Engineer: A loop lysine, held between two of the antibody's glutamates, marks this site on a DUF6197 family protein from Devosiaceae.

The target is: MMATVRENLIAAKALIDTPEKWGKGAYEPSPGCFCILGALFEASGRQTAYGAPYDAIERQLPWGNKSGIVKFNDAPETTHADIMALFDRAIAAQVEA

The starting Fv is: VH: EVKLHQSGAELVNPGASVKISCKAPGYTLSSRYMEWVKQRPGHGLEWIGEINPGSGGTNYNEKFKDKATFTADTSSNTAYMQLSSLTSDDSAVYYCAKDNLVYWGQGTTVTVSS VL: DIELTQSPSSMYASLGERVTITCKASQDVYYLVNWFQQKPGKSPKTLIYHTNTLVDGVPSRFSGSGSGQDYSLIISSLEFEDMGIYYCLQAYDDTVTFGGGTKLELK

Predicted starting complex, target first:
Amino acid sequence: MMATVRENLIAAKALIDTPEKWGKGAYEPSPGCFCILGALFEASGRQTAYGAPYDAIERQLPWGNKSGIVKFNDAPETTHADIMALFDRAIAAQVEA
Amino acid sequence: EVKLHQSGAELVNPGASVKISCKAPGYTLSSRYMEWVKQRPGHGLEWIGEINPGSGGTNYNEKFKDKATFTADTSSNTAYMQLSSLTSDDSAVYYCAKDNLVYWGQGTTVTVSS
Amino acid sequence: DIELTQSPSSMYASLGERVTITCKASQDVYYLVNWFQQKPGKSPKTLIYHTNTLVDGVPSRFSGSGSGQDYSLIISSLEFEDMGIYYCLQAYDDTVTFGGGTKLELK
Repeated sequence: MMATVRENLIAAKALIDTPEKWGKGAYEPSPGCFCILGALFEASGRQTAYGAPYDAIERQLPWGNKSGIVKFNDAPETTHADIMALFDRAIAAQVEA
Repeated sequence: EVKLHQSGAELVNPGASVKISCKAPGYTLSSRYMEWVKQRPGHGLEWIGEINPGSGGTNYNEKFKDKATFTADTSSNTAYMQLSSLTSDDSAVYYCAKDNLVYWGQGTTVTVSS
Repeated sequence: DIELTQSPSSMYASLGERVTITCKASQDVYYLVNWFQQKPGKSPKTLIYHTNTLVDGVPSRFSGSGSGQDYSLIISSLEFEDMGIYYCLQAYDDTVTFGGGTKLELK
């Protein structure tokens, strides 16, 4: 069964839903911790970080920023709450579609 | 499986223009950048730039901003690159690519006659 | 622009040998490095993206590693079909850049 974009986003969010499960600098910067792309990869069944869930997250970031997901995730000022808000915006956008 | 299909080889005169197409039938061409790359023997690979078909936004490598123009037609899932004022230096194989250069088209050879 | 220095530029290797190709960036590229193979007359075939993520269908003998400025492609046991030219690229910067390539030939 193929999961929907919304389902994949929810699964990825759940993988990093506490600050201890989220990290910077790699897909999995320490065991059991993921960045945004690492969470998307894991939620895909370790198939790809790309695709419609990636696109949904990217659309919620500043215009024209190539590599924007990595830059946002890894920025020193970015907090776990910022990551959760980003996922929530992407998930909400899928309901409207 | 992403498959990108590019238009066929071009033999063109100096000073002319050429328009290369790249069709993405396994994608909706509305939300992700399409990348364009030039390859010449002895000069390696060069990134020309990219277009976001959904927004129309473009980013050009400064080296190519006066050479290349990107457009896209989301209804046909096709992106285009026009090369203008062709010289022998423009003779190359040109690729389109998607998903941050993970999936590549088959290439389009442009030969500028001298 | 971020310069990628790829080493070696060419090499000979035997079937079954472990092969390592390196790519050094002039500044931190935050794991956004892809590796692709190109055979004569063919289009690029991506093997690995984001340092160590295998593209679906690529044999598990291919792996990648690295961080910061230093990245590697590893072929654990060389096979005949692995002959060709290998390239790295970085897609972190607004302008994508490529390594110079490594030509891999059978000894």

Analyst: That is target Lys66, paired with VH Glu35 and VH Glu50. Numbering runs sequentially along each chain, and residues without a VH or VL label are the target's. All structures and outcomes here are a model's predictions, plausible but unverified by measurement.

Engineer: The first trial changes VH Ser31 to Gly, VH Gly54 to Asp, VL Tyr30 to Glu and VL Thr53 to Lys. The serine hydrogen-bonds to Arg59, the glycine has no stable contact, the tyrosine grazes Val70 and Asp74, and the threonine rests on Phe41. Is this an upgrade?

Analyst: Yes, a predicted upgrade, and it becomes the baseline. VL Lys53, in CDR-L2, reaches both Tyr27 and Phe41. That may outweigh losing the Arg59 bond and placing VL Glu30 against the like-charged Asp74, but no substitution can take sole credit.

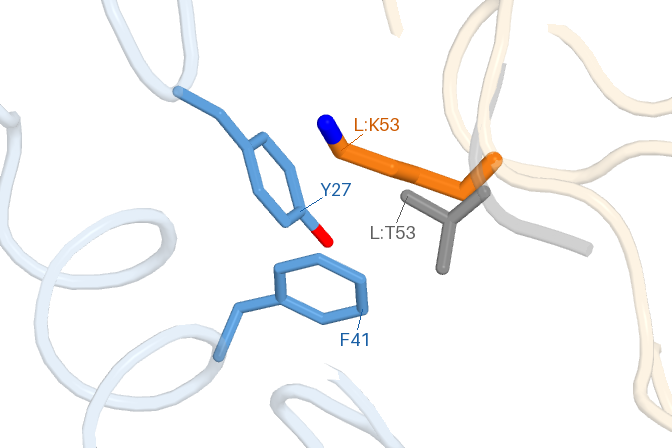
VL Thr53 to Lys, with the old side chain gray, the new one orange, and target Tyr27 and Phe41 blue. The close-ups each come from a single predicted structure, whose polar contacts are dashed; the text follows the consensus of the predictions, so the two can differ.

Engineer: VH Asp99, in CDR-H3, lies against Tyr50. Before I order VH Asp99 to Asn, does it hurt binding?

Analyst: Yes, predicted binding suffers badly, and no reliable pose emerges. The side chains are similar in size, so charge may matter in this baseline, though the Tyr50 contact doesn't explain why.

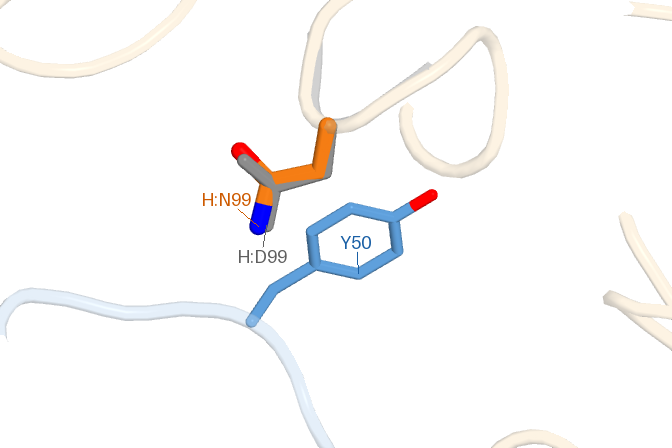
VH Asp99 to Asn, overlaid on the earlier pose beside target Tyr50.

Engineer: Take VH Gly31 to Ala, VH Tyr33 to Leu, VL Glu30 to Tyr and VL Asp94 to Glu. In order, the old residues brush Asp55, bond to the Gly64 backbone, press on Asp74 and bond to Asn65. Is that bad news?

Analyst: Neither good nor bad, as modelled. VH Ala31 meets Tyr54 and bonds to Asp55 through its backbone, VH Leu33 and VL Glu94 engage Lys66, and VL Tyr30 has no stable partner. Gains and losses may cancel, and the baseline stays.

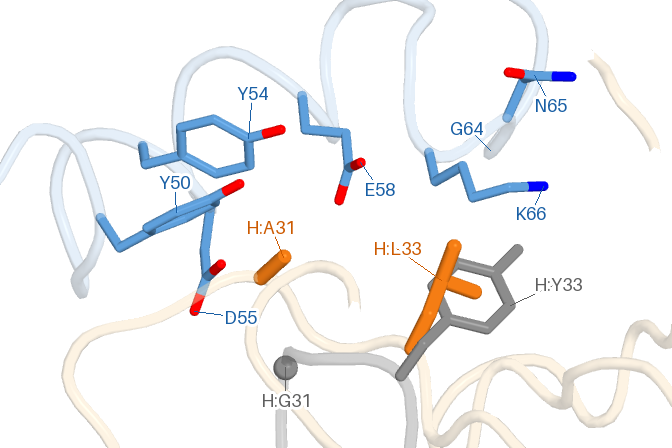
VH Tyr33 to Leu and VH Gly31 to Ala, near target Tyr54, Asp55, Gly64 and Lys66.

Engineer: Now VH Tyr33 to Leu comes with VL Tyr31 to Glu, VL Tyr49 to Gly and VL Tyr92 to Lys. Those VL tyrosines cover Gly25 through Tyr27, Val70, Tyr50 and Lys71. True or false: this binds less tightly?

Analyst: True, far less tightly by prediction, with no dependable pose. Removing four aromatic rings probably strips away too much packing.

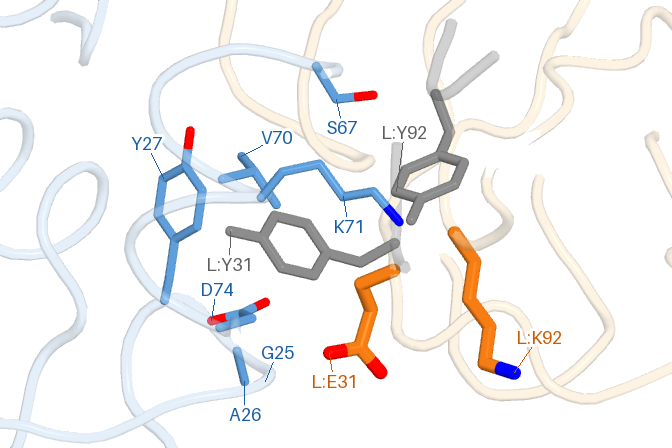
VL Tyr31 to Glu and VL Tyr92 to Lys, near target Tyr27, Val70 and Lys71.

Engineer: Is VH Tyr33 to Leu an upgrade alone, replacing the CDR-H1 residue that bonds to Gly64?

Analyst: No, it's a large predicted downgrade, and the model cannot place the antibody with confidence. Leucine has no hydroxyl to offer that backbone. Yet it is tolerated in the set containing VH Ala31, so other substitutions can apparently compensate.

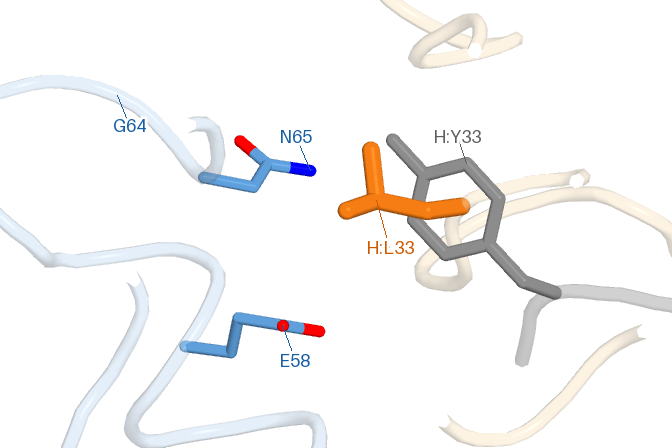
VH Tyr33 to Leu, near target Glu58, Gly64 and Asn65.

Engineer: Consider VH Gly31 to Ser, VH Asn100 to Leu, VL Lys53 to Arg and VL Ala91 to Phe. The glycine skims Asp55, the asparagine bonds to Tyr50, the lysine covers Tyr27 and Phe41, and the alanine grazes Lys66 and Ser67. Does the set hurt binding?

Analyst: No, it's predicted to be essentially neutral, so it isn't kept. VH Ser31 bonds to Asp55 and Arg59, while VH Leu100 and VL Phe91 meet Lys66. The lost Tyr50 hydrogen bond and VL Arg53's closeness to Arg46 may offset that.

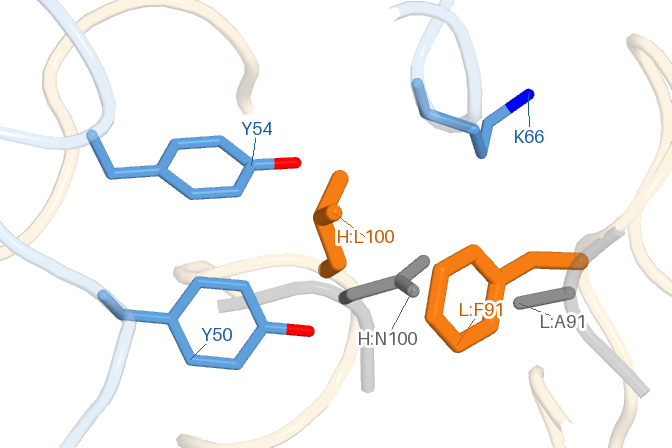
VH Asn100 to Leu and VL Ala91 to Phe, near target Tyr50, Tyr54 and Lys66.

Engineer: VL Leu32, in CDR-L1, sits against Val70. Is VL Leu32 to Ser bad news?

Analyst: Yes, very bad news for predicted binding, with no trustworthy pose. A small polar serine probably cannot replace leucine's hydrophobic fit against valine.

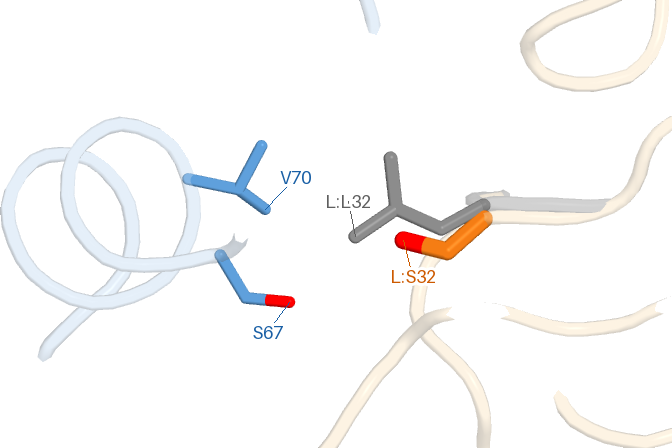
VL Leu32 to Ser, overlaid on the earlier pose beside target Ser67 and Val70.

Engineer: Next are VH Gly31 to Asn, VH Asp99 to Ile, VH Asn100 to Gln and VL Tyr49 to Phe. The glycine brushes Asp55, and the others all touch Tyr50. True or false: binding weakens?

Analyst: True, it's expected to weaken greatly, and no convincing complex forms. Reshaping three neighbours of Tyr50 may spoil the fit, though their effects can't be separated.

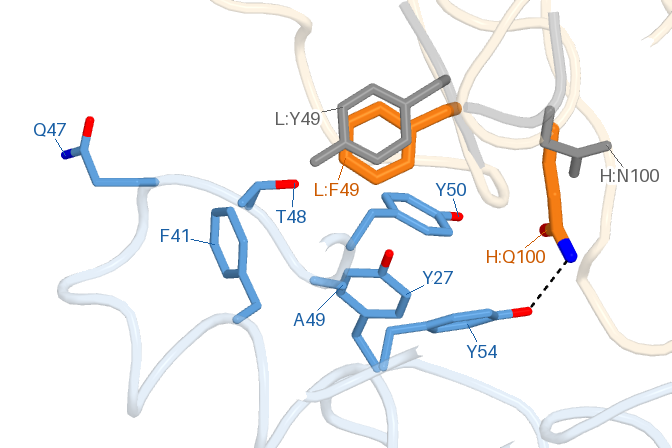
VL Tyr49 to Phe and VH Asn100 to Gln, around target Thr48 and Tyr50.

Engineer: VL Glu30, in CDR-L1, presses on Asp74. Is VL Glu30 to Ser an upgrade over the baseline?

Analyst: Yes, it's a computed upgrade and the new baseline. Serine only skims Val70 and Asp74, so the likely benefit is relief from repulsion between two acids.

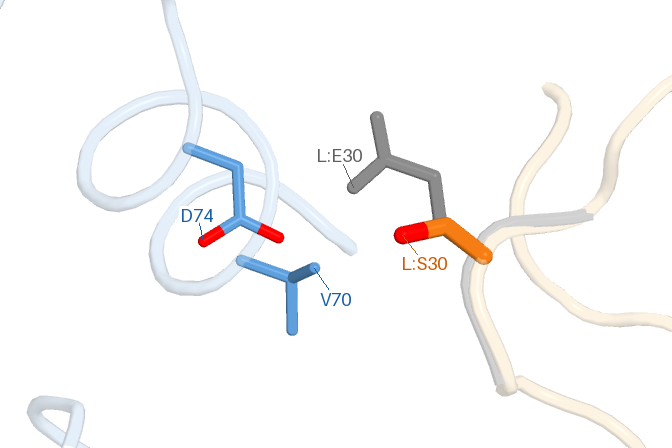
VL Glu30 to Ser, beside target Val70 and Asp74.

Engineer: VH Gly31 now grazes Asp55, Glu58 and Arg59, and framework residue VL Tyr49 leans on Tyr50. Before I order VH Gly31 to Ser with VL Tyr49 to Arg, does the pair hurt?

Analyst: Yes, modelled binding suffers. The arginine bonds to Thr48 but gives up Tyr50, and the serine hardly reaches Asp55. VH Arg32 also loses its Asp55 salt bridge, and packing on Glu58 and Lys66 thins, suggesting a wider shift.

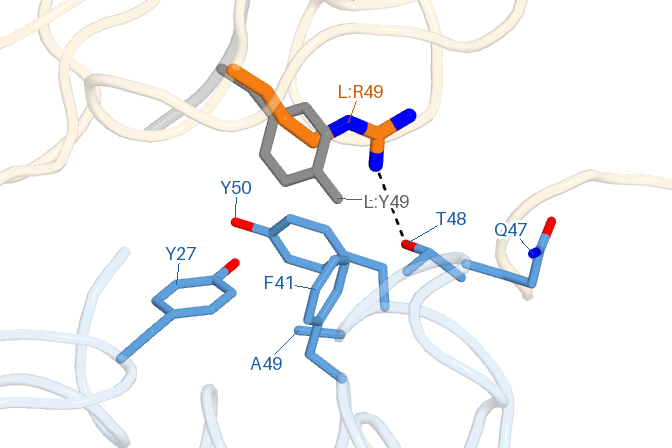
VL Tyr49 to Arg, near target Thr48 and Tyr50.

Engineer: VH Asn52, in CDR-H2, rests on Trp63. Is VH Asn52 to Phe bad news?

Analyst: Yes, the prediction is bad news. The ring leaves Trp63 and merely brushes Glu58, while VL Ala91 loses its backbone bond to Ser67. Phenylalanine may be too bulky for this spot.

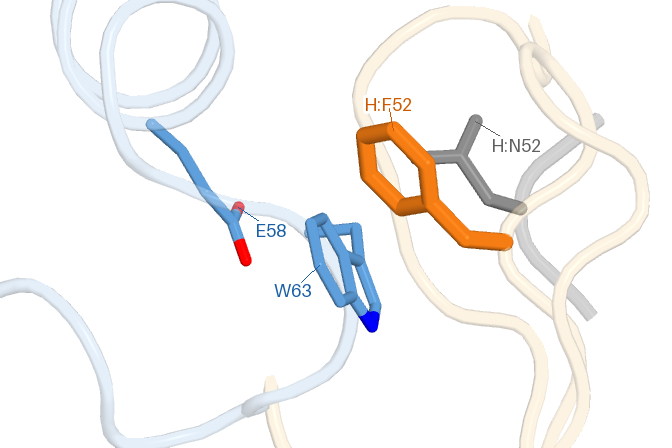
VH Asn52 to Phe, near target Glu58 and Trp63.

Engineer: Try VH Gly31 to Asn, VH Tyr33 to Arg, VH Asn100 to Ser and VL Tyr31 to His. The glycine skims the Asp55 helix, VH Tyr33 contacts Glu58 and Gly64, the asparagine touches Tyr50, and VL Tyr31 spans Gly25 through Tyr27 plus Val70. True or false: this binds less tightly?

Analyst: False; predicted binding is roughly equal, and the baseline stands. VH Arg33 pairs with Glu58 and contacts Trp63 and Asn65, VH Asn31 bonds to Asp55, and VH Ser100 keeps Tyr50. VL His31 retains only Tyr27, and a Ser67 bond goes, plausibly cancelling the gains.

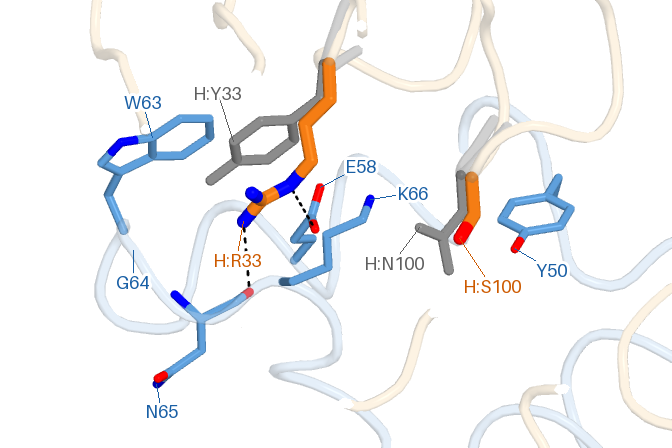
VH Tyr33 to Arg and VH Asn100 to Ser, near target Tyr50, Glu58, Trp63 and Asn65.

Engineer: In this baseline VH Asp54, in CDR-H2, forms a salt bridge with Arg59. Is VH Asp54 to Ile an upgrade?

Analyst: No, it's a predicted downgrade. Isoleucine finds no lasting contact. Losing the charge pair is the likely cost, even though VH Arg32 gains a bridge to Glu58.

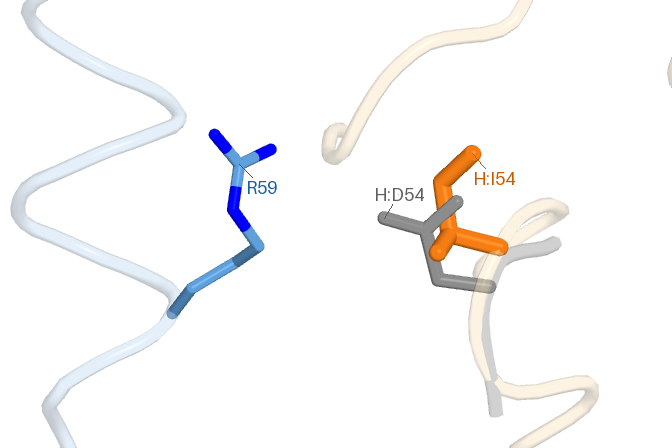
VH Asp54 to Ile, near target Arg59.

Engineer: Now VL Tyr31 to Trp joins VL Tyr92 to Gly, VL Asp93 to Glu and VL Asp94 to Tyr. The first covers the Tyr27 loop and Val70, and the CDR-L3 trio contacts Lys66, Ser67 and Lys71. Does this hurt binding?

Analyst: Yes, predicted binding suffers severely, leaving no credible pose. Losing both a ring and a salt bridge at Lys71 could explain it, as could tryptophan's bulk.

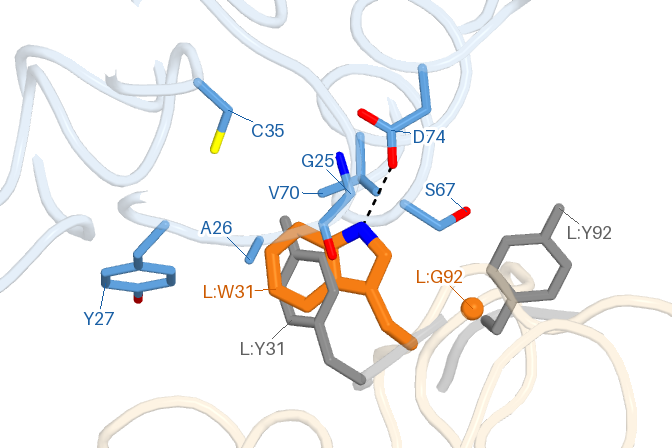
VL Tyr31 to Trp and VL Tyr92 to Gly, near target Tyr27, Ser67 and Val70.

Engineer: VH Arg32, in CDR-H1, touches Gly51 and forms a salt bridge with Asp55. Is VH Arg32 to Tyr bad news?

Analyst: Yes, very bad news in the model, which settles on no clear pose. The helix bearing Asp55 and Glu58 probably needs a positive partner here.

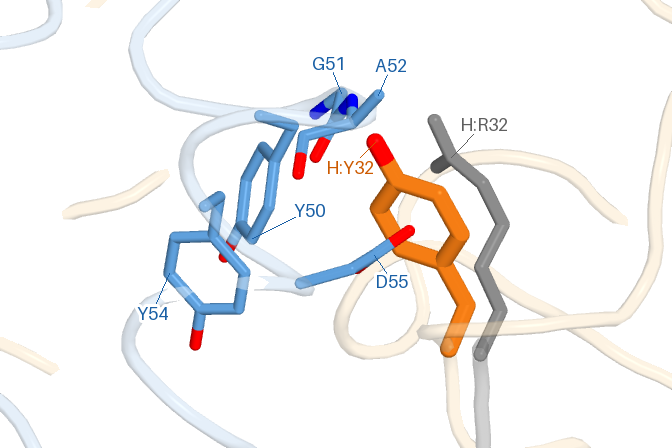
VH Arg32 to Tyr, overlaid on the earlier pose near target Gly51, Tyr54 and Asp55.

Engineer: VH Leu29, in CDR-H1, has no stable contact, and VH Asp99 lies against Tyr50. True or false: VH Leu29 to Glu with VH Asp99 to Asn binds less tightly?

Analyst: False; it's predicted to bind more tightly and becomes the baseline. VH Glu29 grazes Gly51, Ala52 and Asp55, and VH Asn99 only brushes Tyr50. VH Arg32 moves its bridge from Asp55 to Glu58, while VH Gly31 gains a backbone bond to Asp55. The asparagine alone is very harmful in an earlier baseline, so the glutamate may compensate by rearranging CDR-H1, though its own light contacts don't explain the gain.

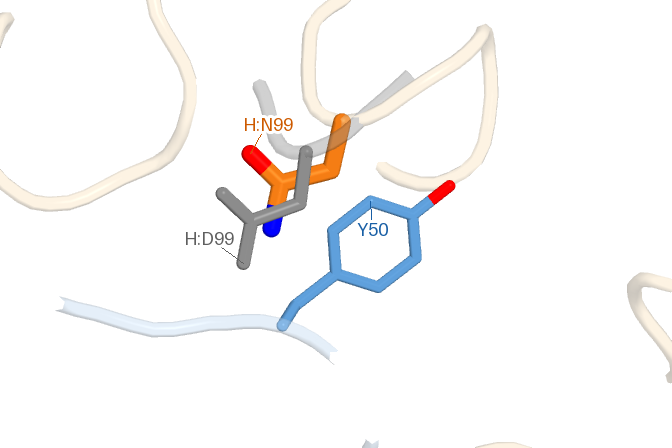
VH Asp99 to Asn, beside target Tyr50.

Engineer: Which design comes out best overall?

Analyst: That one, with VH Glu29, VH Gly31, VH Asp54, VH Asn99, VL Ser30 and VL Lys53. It is predicted to bind far better than the start, with a confidently modelled interface.

Its sequence is: VH: EVKLHQSGAELVNPGASVKISCKAPGYTESGRYMEWVKQRPGHGLEWIGEINPDSGGTNYNEKFKDKATFTADTSSNTAYMQLSSLTSDDSAVYYCAKNNLVYWGQGTTVTVSS VL: DIELTQSPSSMYASLGERVTITCKASQDVSYLVNWFQQKPGKSPKTLIYHTNKLVDGVPSRFSGSGSGQDYSLIISSLEFEDMGIYYCLQAYDDTVTFGGGTKLELK

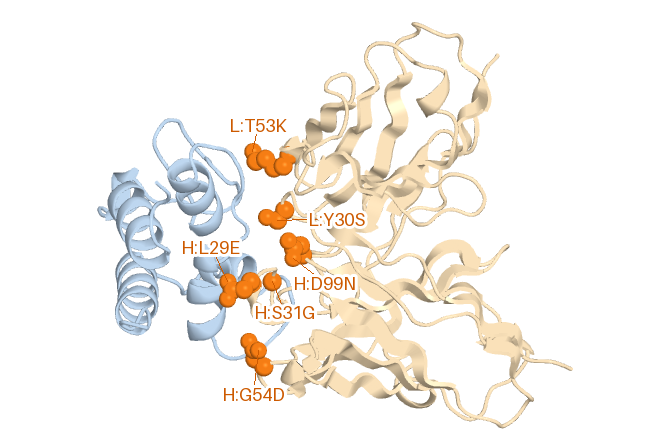
The final complex, with the target pale blue, the binder pale orange and side chains that differ from the start as orange spheres.

Engineer: So what does this target want from a binder?

Analyst: On VH, the predictions favor complementary charges: VH Glu35 and VH Glu50 around Lys66, VH Arg32 by the helix acids, and VH Asp54 toward Arg59, although that bridge appears only in some models. VH position 33 suits a side chain that can bond to the backbone at Gly64 or Asn65, such as tyrosine or perhaps arginine.

On VL, they favor hydrophobic and aromatic packing: VL Leu32 on Val70, VL Tyr31 on the Tyr27 loop, VL Tyr49 and VL His50 on Tyr50, and VL Tyr92 on Lys71. Of these, only the leucine is tested alone. Small, neutral VL Ser30 suits the spot beside Asp74.

They disfavor an acid facing Asp74, a bulky ring at VH position 52, and removing VH Arg32 or VL Leu32. They also favor judging substitutions in context, since one that is harmful alone can be part of a better combination.